The starting design was a 65-residue helical minibinder that could not be placed with confidence anywhere on its target, cytochrome C from Roseobacteraceae. All structures and changes in binding described here were predicted, not measured.

Target sequence: MKRYVTLALAMAGTAAIAHSDVKDPNVQKRMAGMKEMAAQMKTLGAMSKGQSTFDASAANAALDAISTQATSIPALFEVEANDPQSEALPRIWTDHDTFINHAARLNETAETLTGTVQQKSDLGRAMKQLGQSCRGCHETFKE

Starting binder sequence: SIEEAREALEELLKEAPEGSSSEFFSRFFQALDDSGLDEDDDDFFDLFWDYFERFLEAHPGFFDF

The two are predicted to dock like this:
């Protein structure tokens, strides 16, 4: 039995054409949001490794950017949507209150850390706390 | 010790292409916790960021949340 599910709308992607075949705008936006946070963590890592000059203002700006992005997480995941390229688990929506609490904790952690990085040695504490928040959510809600 | 953590992280990187990102992340932090390194330790920083960055290169789907 061969049935072709003829498919609906393939709206040509708008901005993020580099995202392969991800077509759902909700999935596109949340994946872009996660990549933005990762870019901020890479900025912090580069200072820690001496790949860029340590700059307390830049470090705290990166923390603030992570906090801001974390406030967007509830909206990014409000509509249940998925894609084979996404590693997001259905539990995000079946246990949505817990997911939202993790996002709130990430926001609080990053907000509390913003302004506290004054020298290079402060980066370890910041990254450990941020990483533990990421781990907590990823263990439950990501493949 | 830092040497034990480095060995564990090197082994973890060999598994990265086949493992899930959430499992890697959990094992990554477990190895750092087992090392006994303080987050104020410069060696913790170097170890954390070197291996995390290498993981991201080996597992491009890590951020496909």
């Amino acid at each position: 039995m061969k049935r072709y599910v003829t498919l609906a709308l393939a709206m040509a992607g708008t901005a993020a054409i580099a995202h392969s075949d991800v077509k759902d705008p909700n999935v596109q936006k949340r994946m872009a949001g996660m990549k933005e946070m990762a870019a901020q963590m890479k900025t912090l890592g580069a200072m820690s490794k001496g790949q860029s000059t340590f700059d307390a203002s830049a470090a705290n700006a990166a923390l603030d950017a992570i906090s801001t992005q974390a406030t967007s997480i509830p909206a990014l995941f409000e509509v249940e949507a998925n894609d084979p390229q996404s590693e997001a688990l259905p539990r995000i929506w079946t246990d949505h209150d817990t997911f939202i609490n993790h996002a709130a904790r990430l926001n609080e952690t990053a907000e509390t850390l913003t302004g506290t990085v004054q020298q290079k040695s402060d980066l370890g504490r910041a990254m450990k706390q941020l990483g533990q928040s990421c781990r907590g959510c990823h263990e439950t809600f990501k493949e | 010790s830092i040497e034990e953590a480095r060995e564990a992280l090197e082994e973890l990187l060999k598994e990265a292409p086949e493992g899930s990102s959430s499992e890697f992340f959990s094992r990554f932090f477990q190895a750092l916790d087992d090392s006994g390194l303080d987050e104020d330790d410069d060696d913790f920083f170097d170890l954390f960021w070197d291996y995390f960055e290498r993981f991201l290169e080996a597992h491009p789907g890590f951020f496909d949340f």

Each design was made from, and compared with, the best binder so far, termed the template. Substitutions always refer to the binder.

## Design 1: D42E

D42E lengthened an acidic side chain in helix 3, where Asp42 had no assignable contacts. The substitution was expected to leave binding about as it was. The binder still lacked a reliable position, and the starting design remained the template.

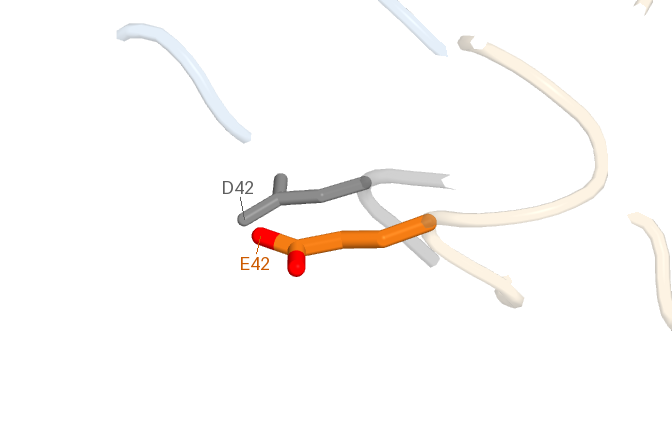
D42E, with the old side chain gray and the new one orange; target residues, blue in other close-ups, are too distant to appear. These views use one predicted model apiece and draw its polar contacts as dashes; the description keeps to bonds found in a majority of the models.

## Design 2: F25Y/F29R/E39N

F25Y/F29R/E39N replaced two phenylalanines in helix 2 and a loop glutamate, none with known partners. The predicted verdict was an impaired binder, which was set aside. With neither binder reliably docked, contacts could not explain the difference.

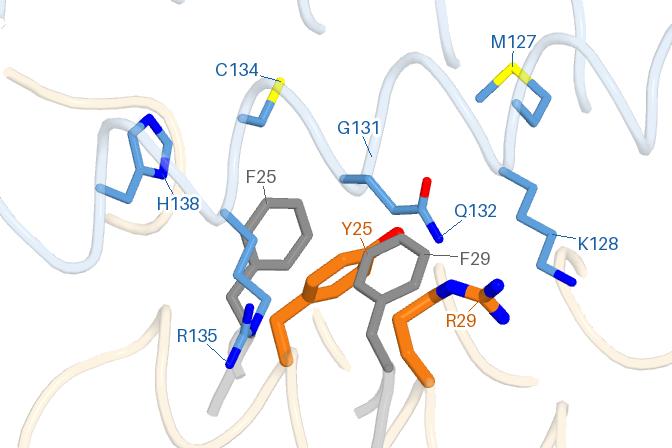
F25Y and F29R with target residues including Gly131, Gln132, Arg135 and His138.

## Design 3: D42E/F63T/D64N

D42E/F63T/D64N paired the longer acid with changes to Phe63 and Asp64 in the binder's C-terminal tail, whose contacts were likewise undefined. In predicted binding, the advantage went to the variant, which became the template.

A defined complex emerged. Thr63 lay against the target's Met34 and Lys35, while Asn64 touched target Met31 and formed a backbone-to-backbone hydrogen bond with target Glu87. Since Glu42 made no consistent contact and had been neutral alone, the tail substitutions were probably responsible.

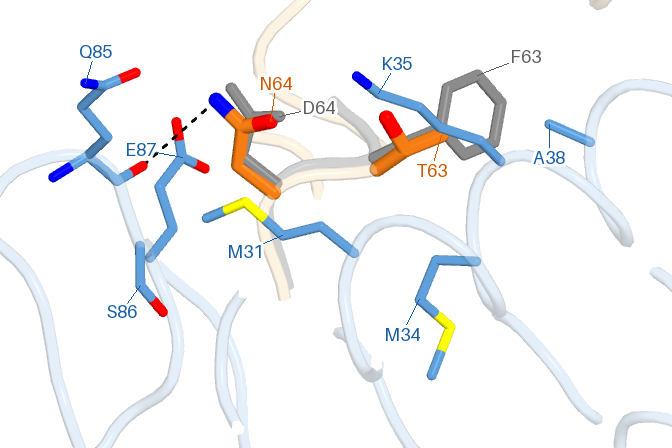
F63T and D64N with target residues including Met31, Met34, Lys35 and Glu87.

## Design 4: F29L/F44Y/F65M

F29L/F44Y/F65M exchanged three phenylalanines. Phe29 had rested on the target's Gly131, Gln132 and Arg135, Phe44 had no stable partner, and Phe65 occupied a largely hydrophobic pocket including target Met34, Phe77, Phe99 and Phe141. The combination produced about equivalent computed binding and was not retained.

Leu29 preserved the existing contacts and Tyr44 reached target Gly124 and Lys128, but Met65 engaged fewer of the pocket's aromatic residues. Gains and losses may have cancelled.

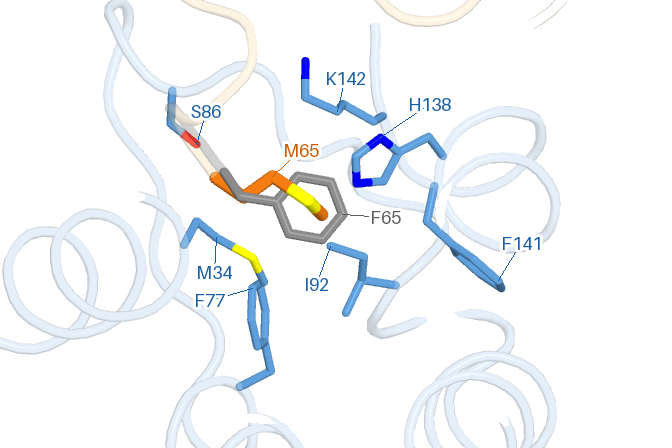
F65M with target residues including Met34, Phe77, Ile92 and Phe141.

## Design 5: S1G/F29L/F44Y

S1G/F29L/F44Y again replaced Phe29, beside target Arg135, and the unengaged Phe44, this time together with Ser1, which also lacked a partner. This binder was predicted to outbind the template and replaced it.

Tyr44 again met target Gly124 and Lys128, and the binder's Ser26 and Gln30 gained hydrogen bonds to target Arg135. As Gly1 made no lasting contact, the contrast with design 4 suggested that F29L/F44Y helped and that Phe65 was worth keeping in this setting.

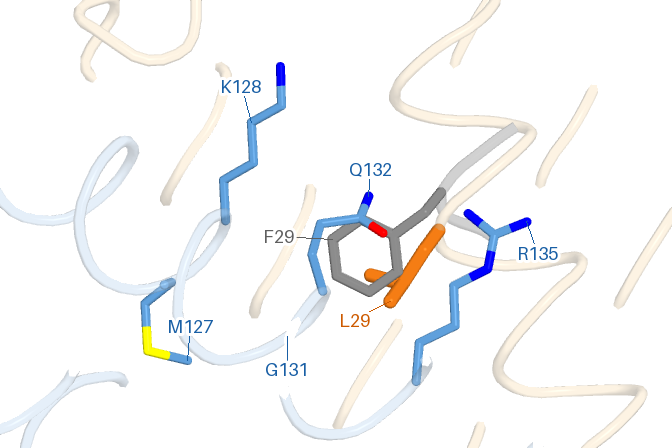
F29L with target Met127, Lys128, Gly131, Gln132 and Arg135.

## Design 6: F48P/G61A/N64P

F48P/G61A/N64P altered Phe48, which lay on target Met127, Gly61, which grazed target Glu87 and Lys142, and Asn64, which engaged target Met31 and Glu87. When these were introduced, modelled binding was greatly weakened, and the template stood.

The binder no longer docked reliably. Proline has no backbone amide hydrogen, so it could have disrupted both helix 3 and the tail's backbone pairing.

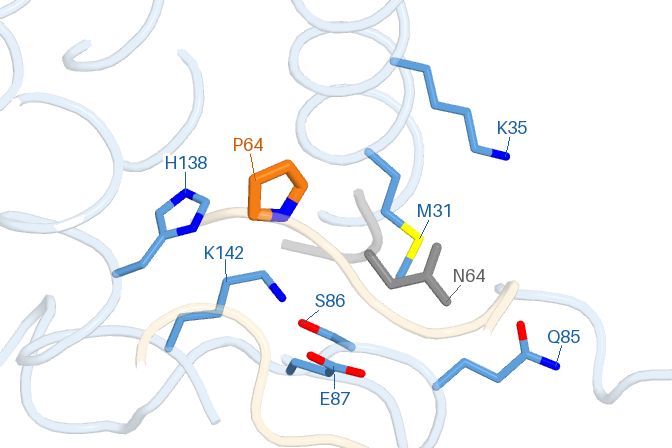
N64P, superposed on the template's pose, with target residues including Met31, Lys35 and Glu87.

## Design 7: L29N/Q30W/E42H/F62Y

L29N/Q30W/E42H/F62Y changed four interface residues. Leu29 and Gln30 had both contacted target Arg135, Glu42 had touched target Lys120, and Phe62 had met target His138 and Lys142. The set was expected to weaken binding severely and was discarded.

No dependable complex remained to show why, although a polar asparagine may have been a poor substitute for leucine's packing surface.

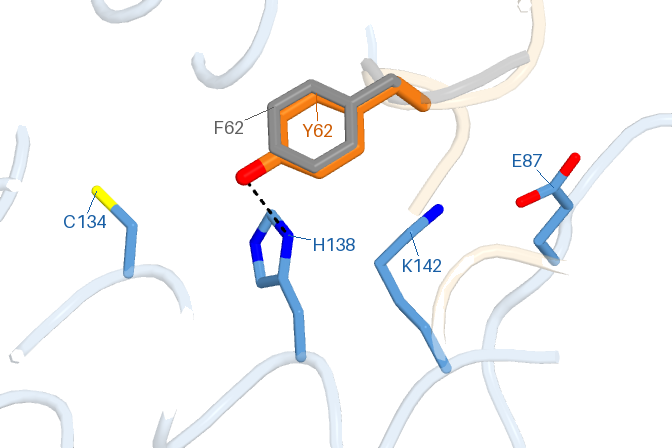
F62Y with target Glu87, Cys134, His138 and Lys142.

## Design 8: F25M/Y44R/G61T

F25M/Y44R/G61T removed the Phe25 ring from target Gly131, Cys134 and Arg135 and the Tyr44 ring from target Gly124 and Lys128, and enlarged the lightly engaged Gly61. The computed verdict was a greatly impaired binder, leaving the template unchanged.

Thr61 hydrogen-bonded to target Glu87, but Met25 missed target Gly131 and Arg44 found no steady partner. Helical glycines leave flat patches suited to aromatic rings, and uncovering both was plausibly costly.

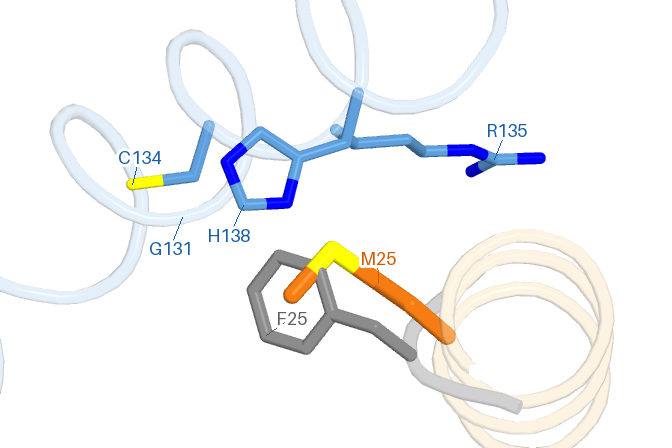
F25M with target Gly131, Cys134, Arg135 and His138.

## Design 9: L29T/F48Y/F62H/N64I

L29T/F48Y/F62H/N64I replaced residues whose target partners included Gln132, Met127, His138 and Met31, respectively. It produced far looser predicted binding and was dropped.

The binder's placement became uncertain. Making three hydrophobic contacts more polar was a possible cause, inseparable from the change at position 64.

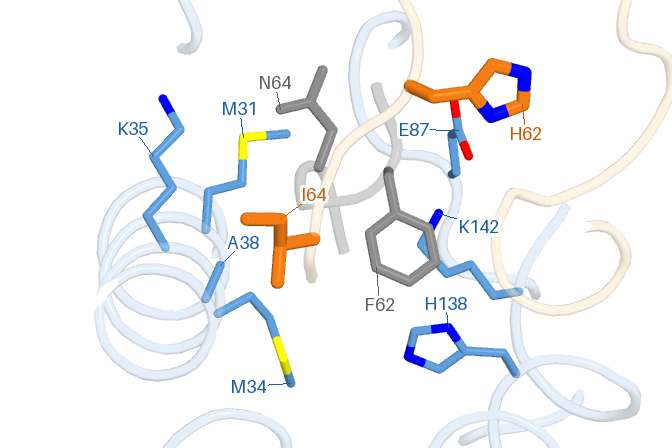
N64I and F62H, superposed on the template's pose, with target residues including Met31, Glu87 and His138.

## Design 10: S26E/Q30R/E53D

S26E/Q30R/E53D changed Ser26, hydrogen-bonded to target Arg135 and Glu139, Gln30, bonded to the same arginine, and the unengaged Glu53. This binder was predicted to underperform the template and was not kept.

Glu26 and Asp53 formed salt bridges with target Arg135 and Lys49, respectively. However, Glu26 also sat near the like-charged target Glu139, Arg30 only brushed target Arg135, and the binder's Asp33 lost its bridge to target Lys128. These costs apparently outweighed the new ion pairs.

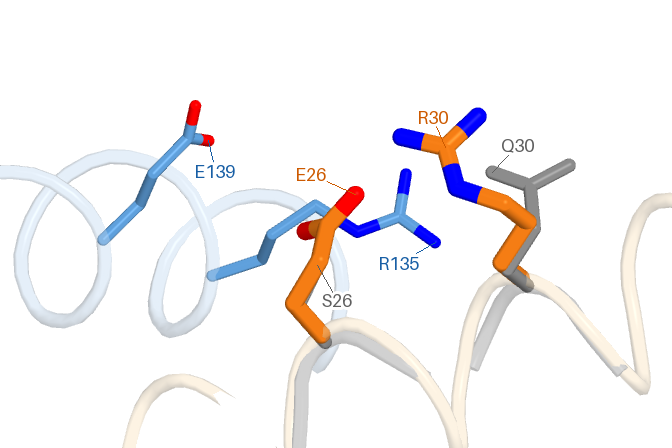
S26E and Q30R with target Arg135 and Glu139.

## Design 11: W49A

W49A removed a bulky ring in helix 3 that had contacted the target's Met41, Lys42, Gly45 and Met127. When it was introduced, predicted binding improved, and the variant became the template.

Ala49 touched only target Gly45, but the binder's Phe52 and Leu56 now reached target Met41 and Lys42, respectively. Despite its many contacts, the tryptophan had probably held the rest of the helix away.

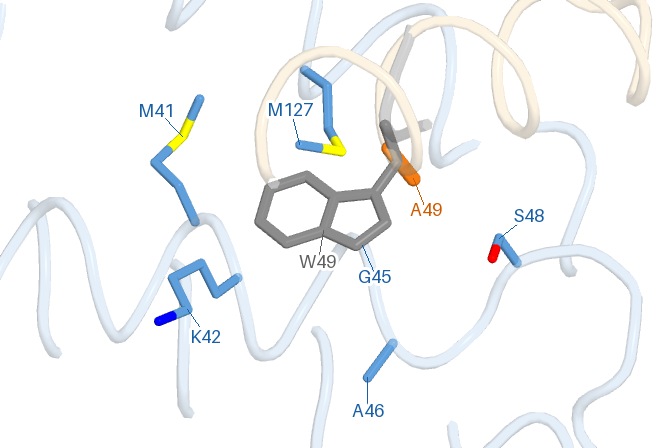
W49A with target residues including Met41, Lys42, Gly45 and Met127.

## Design 12: F25I/A49E/F65I

F25I/A49E/F65I altered Phe25 over target Gly131, Ala49 against target Gly45, and Phe65 in the hydrophobic pocket. It was expected to weaken binding sharply and was not carried forward.

No reliable arrangement was found. Branched isoleucines may have fitted the ring sites poorly, and glutamate may have placed a charge in a close-packed spot.

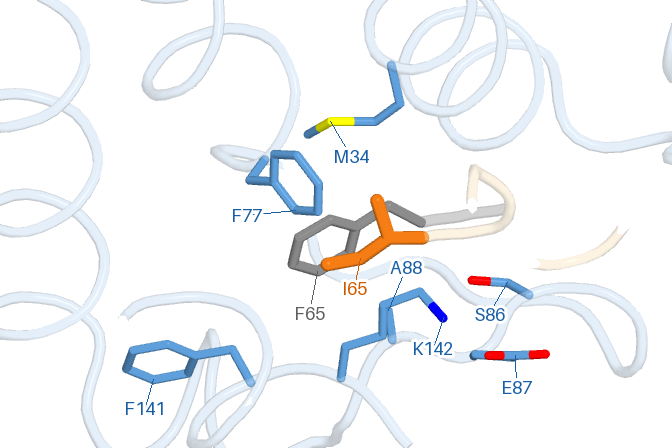
F65I with target residues including Met34, Phe77, Ala88 and Phe141.

## Design 13: Y44T

Y44T alone replaced the ring lying on target Gly124 and Lys128. The predicted verdict was a strongly impaired binder, so tyrosine stayed.

Thr44 made no persistent contact, and the binder's neighbouring Phe45 lost target Met47 and Lys120. Polar contacts gained elsewhere did not compensate, suggesting that this position needed the ring's reach and breadth, which a small hydroxyl-bearing residue could not supply.

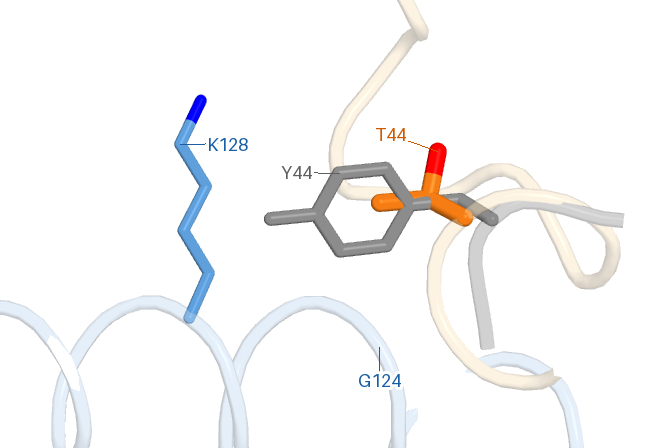
Y44T with target Gly124 and Lys128.

## Design 14: F25M/Y44K/F62I

F25M/Y44K/F62I removed the rings covering target Gly131, Gly124 and His138, respectively. In computed binding, the template held a large advantage and was retained.

Met25 shifted to target His138, Ile62 barely reached that histidine, and Lys44 approached the positively charged target Lys128. Repulsion probably compounded the loss of aromatic packing.

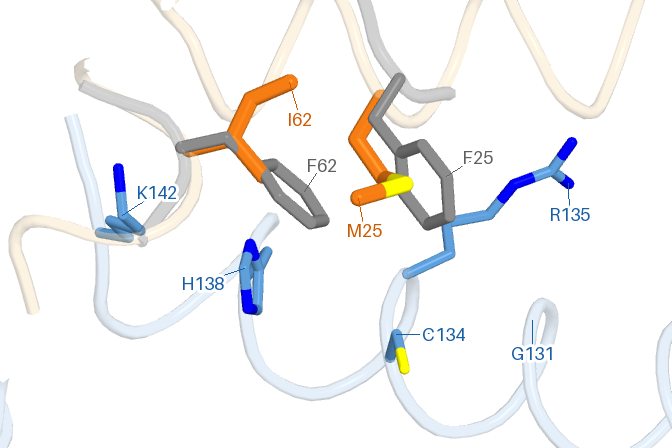
F25M and F62I with target Gly131, Cys134, Arg135, His138 and Lys142.

## Design 15: F45G/F65M

F45G/F65M replaced the pocket residue Phe65 and also Phe45, whose broad contacts included target Leu44, Met47, Leu123 and Met127. The pair produced tighter modelled binding and entered the template.

The binder's Gly45 made a backbone hydrogen bond to target Ser48, and its Glu53 gained a salt bridge to target Lys49. Met65 stayed in the pocket with fewer partners. Removing bulk may again have let helix 3 settle closer, though neither substitution was tested alone.

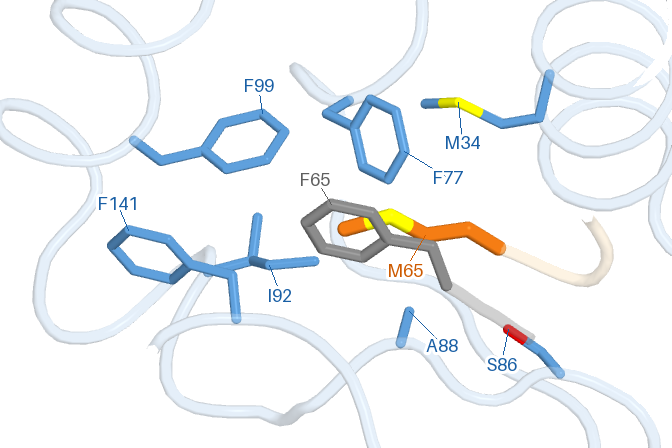
F65M with target residues including Met34, Phe77, Ile92, Phe99 and Phe141.

## Design 16: S20E/S21K/S22V

S20E/S21K/S22V replaced three serines that all hydrogen-bonded to the backbone of the target's terminal Glu143. This binder was predicted to fall short of the template and was set aside.

Lys21 formed a salt bridge with target Glu87 and Val22 lay against the target's C-terminal residues, while Glu20 was unengaged. The serines' hydrogen bonds had disappeared, which likely explained the decline.

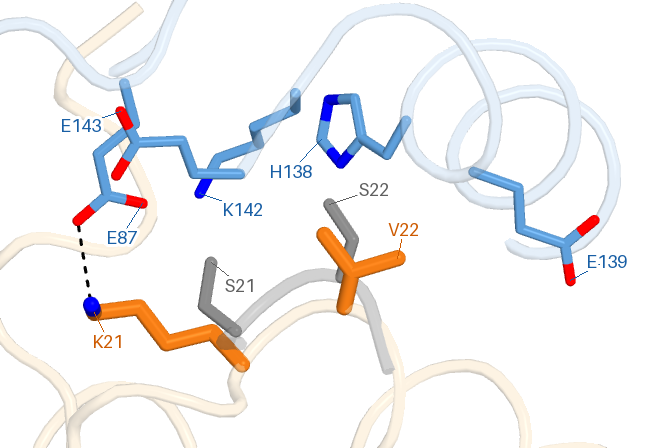
S22V and S21K with target Glu87, His138, Glu139, Lys142 and Glu143.

## Design 17: S22T/L37V/E39P/E53D

S22T/L37V/E39P/E53D changed Ser22 at the target's C-terminus, the unengaged Leu37, and Glu39 and Glu53, salt-bridged to target Lys128 and Lys49, respectively. When these were introduced, predicted binding improved, and all four were carried forward.

Unlike valine, Thr22 kept a hydrogen bond to target Glu143 while touching target His138 and Glu139. Asp53 preserved its bridge. Pro39 gave up its own but kept a backbone bond to target Arg125, perhaps stiffening the loop. No single substitution could be credited.

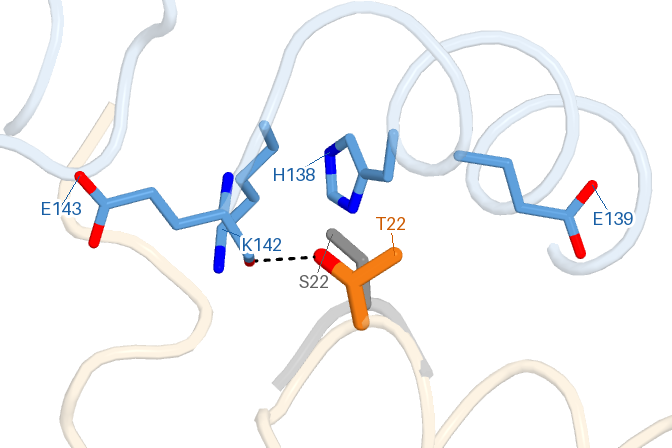
S22T with target His138, Glu139, Lys142 and Glu143.

## Design 18: D41T/D46E

D41T/D46E changed Asp41, which had no regular partner, and Asp46, which contacted target Ser48 and Lys49. This binder was predicted roughly to match the template and was not adopted.

Thr41 skimmed target Ser121 and Glu46 stayed on target Lys49. Hydrogen bonds gained by the tail may have offset those lost to target Ser48.

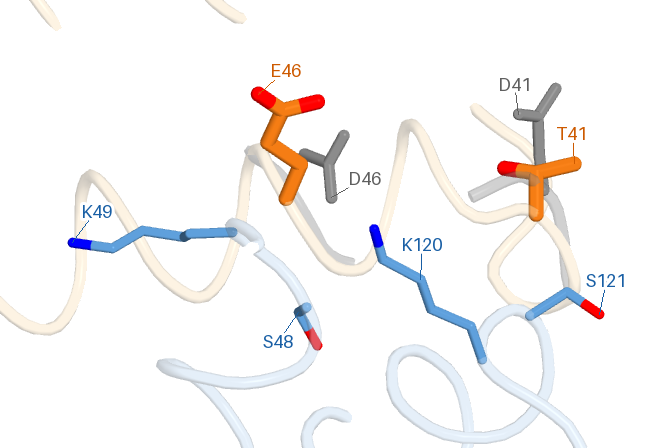
D46E and D41T with target Ser48, Lys49, Lys120 and Ser121.

## What the predictions favoured

Design 17 was the best overall, with a confidently modelled interface and far better predicted binding than the starting design.

Final binder sequence: GIEEAREALEELLKEAPEGSSTEFFSRFLQALDDSGVDPDDEDYGDLFADYFDRFLEAHPGFTNM

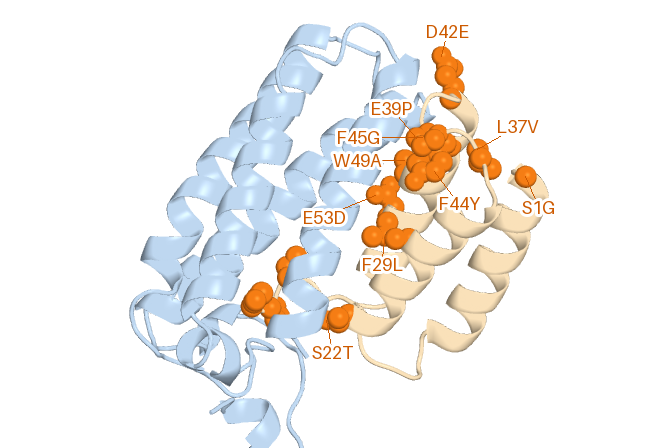
The final complex, with the target pale blue, the binder pale orange and side chains that differ from the start as orange spheres.

The predictions favoured hydrophobic cover over two helical glycines of the target: the binder's Tyr44 on Gly124, and its Phe25 and Leu29 on Gly131. Evidence was most direct for Tyr44. Every design replacing the binder's Phe25, Phe48 or Phe62 also fared worse, though always with other substitutions present. Near the target's Gly45 and Ser48, small residues were preferred at binder position 49 and probably 45, with the binder's Phe52 and Leu56 packing farther along and its Asp53 pairing with target Lys49.

In the binder's tail, the favoured arrangement was Thr63 and Asn64 followed by phenylalanine or methionine in the hydrophobic pocket. Small hydroxyl-bearing residues at binder positions 21, 22 and 26 suited the target's C-terminal region. The predictions argued against proline at binder positions 48 and 64, a short or positively charged residue at 44, and an acid at 26, although most of these warnings rested on combined substitutions.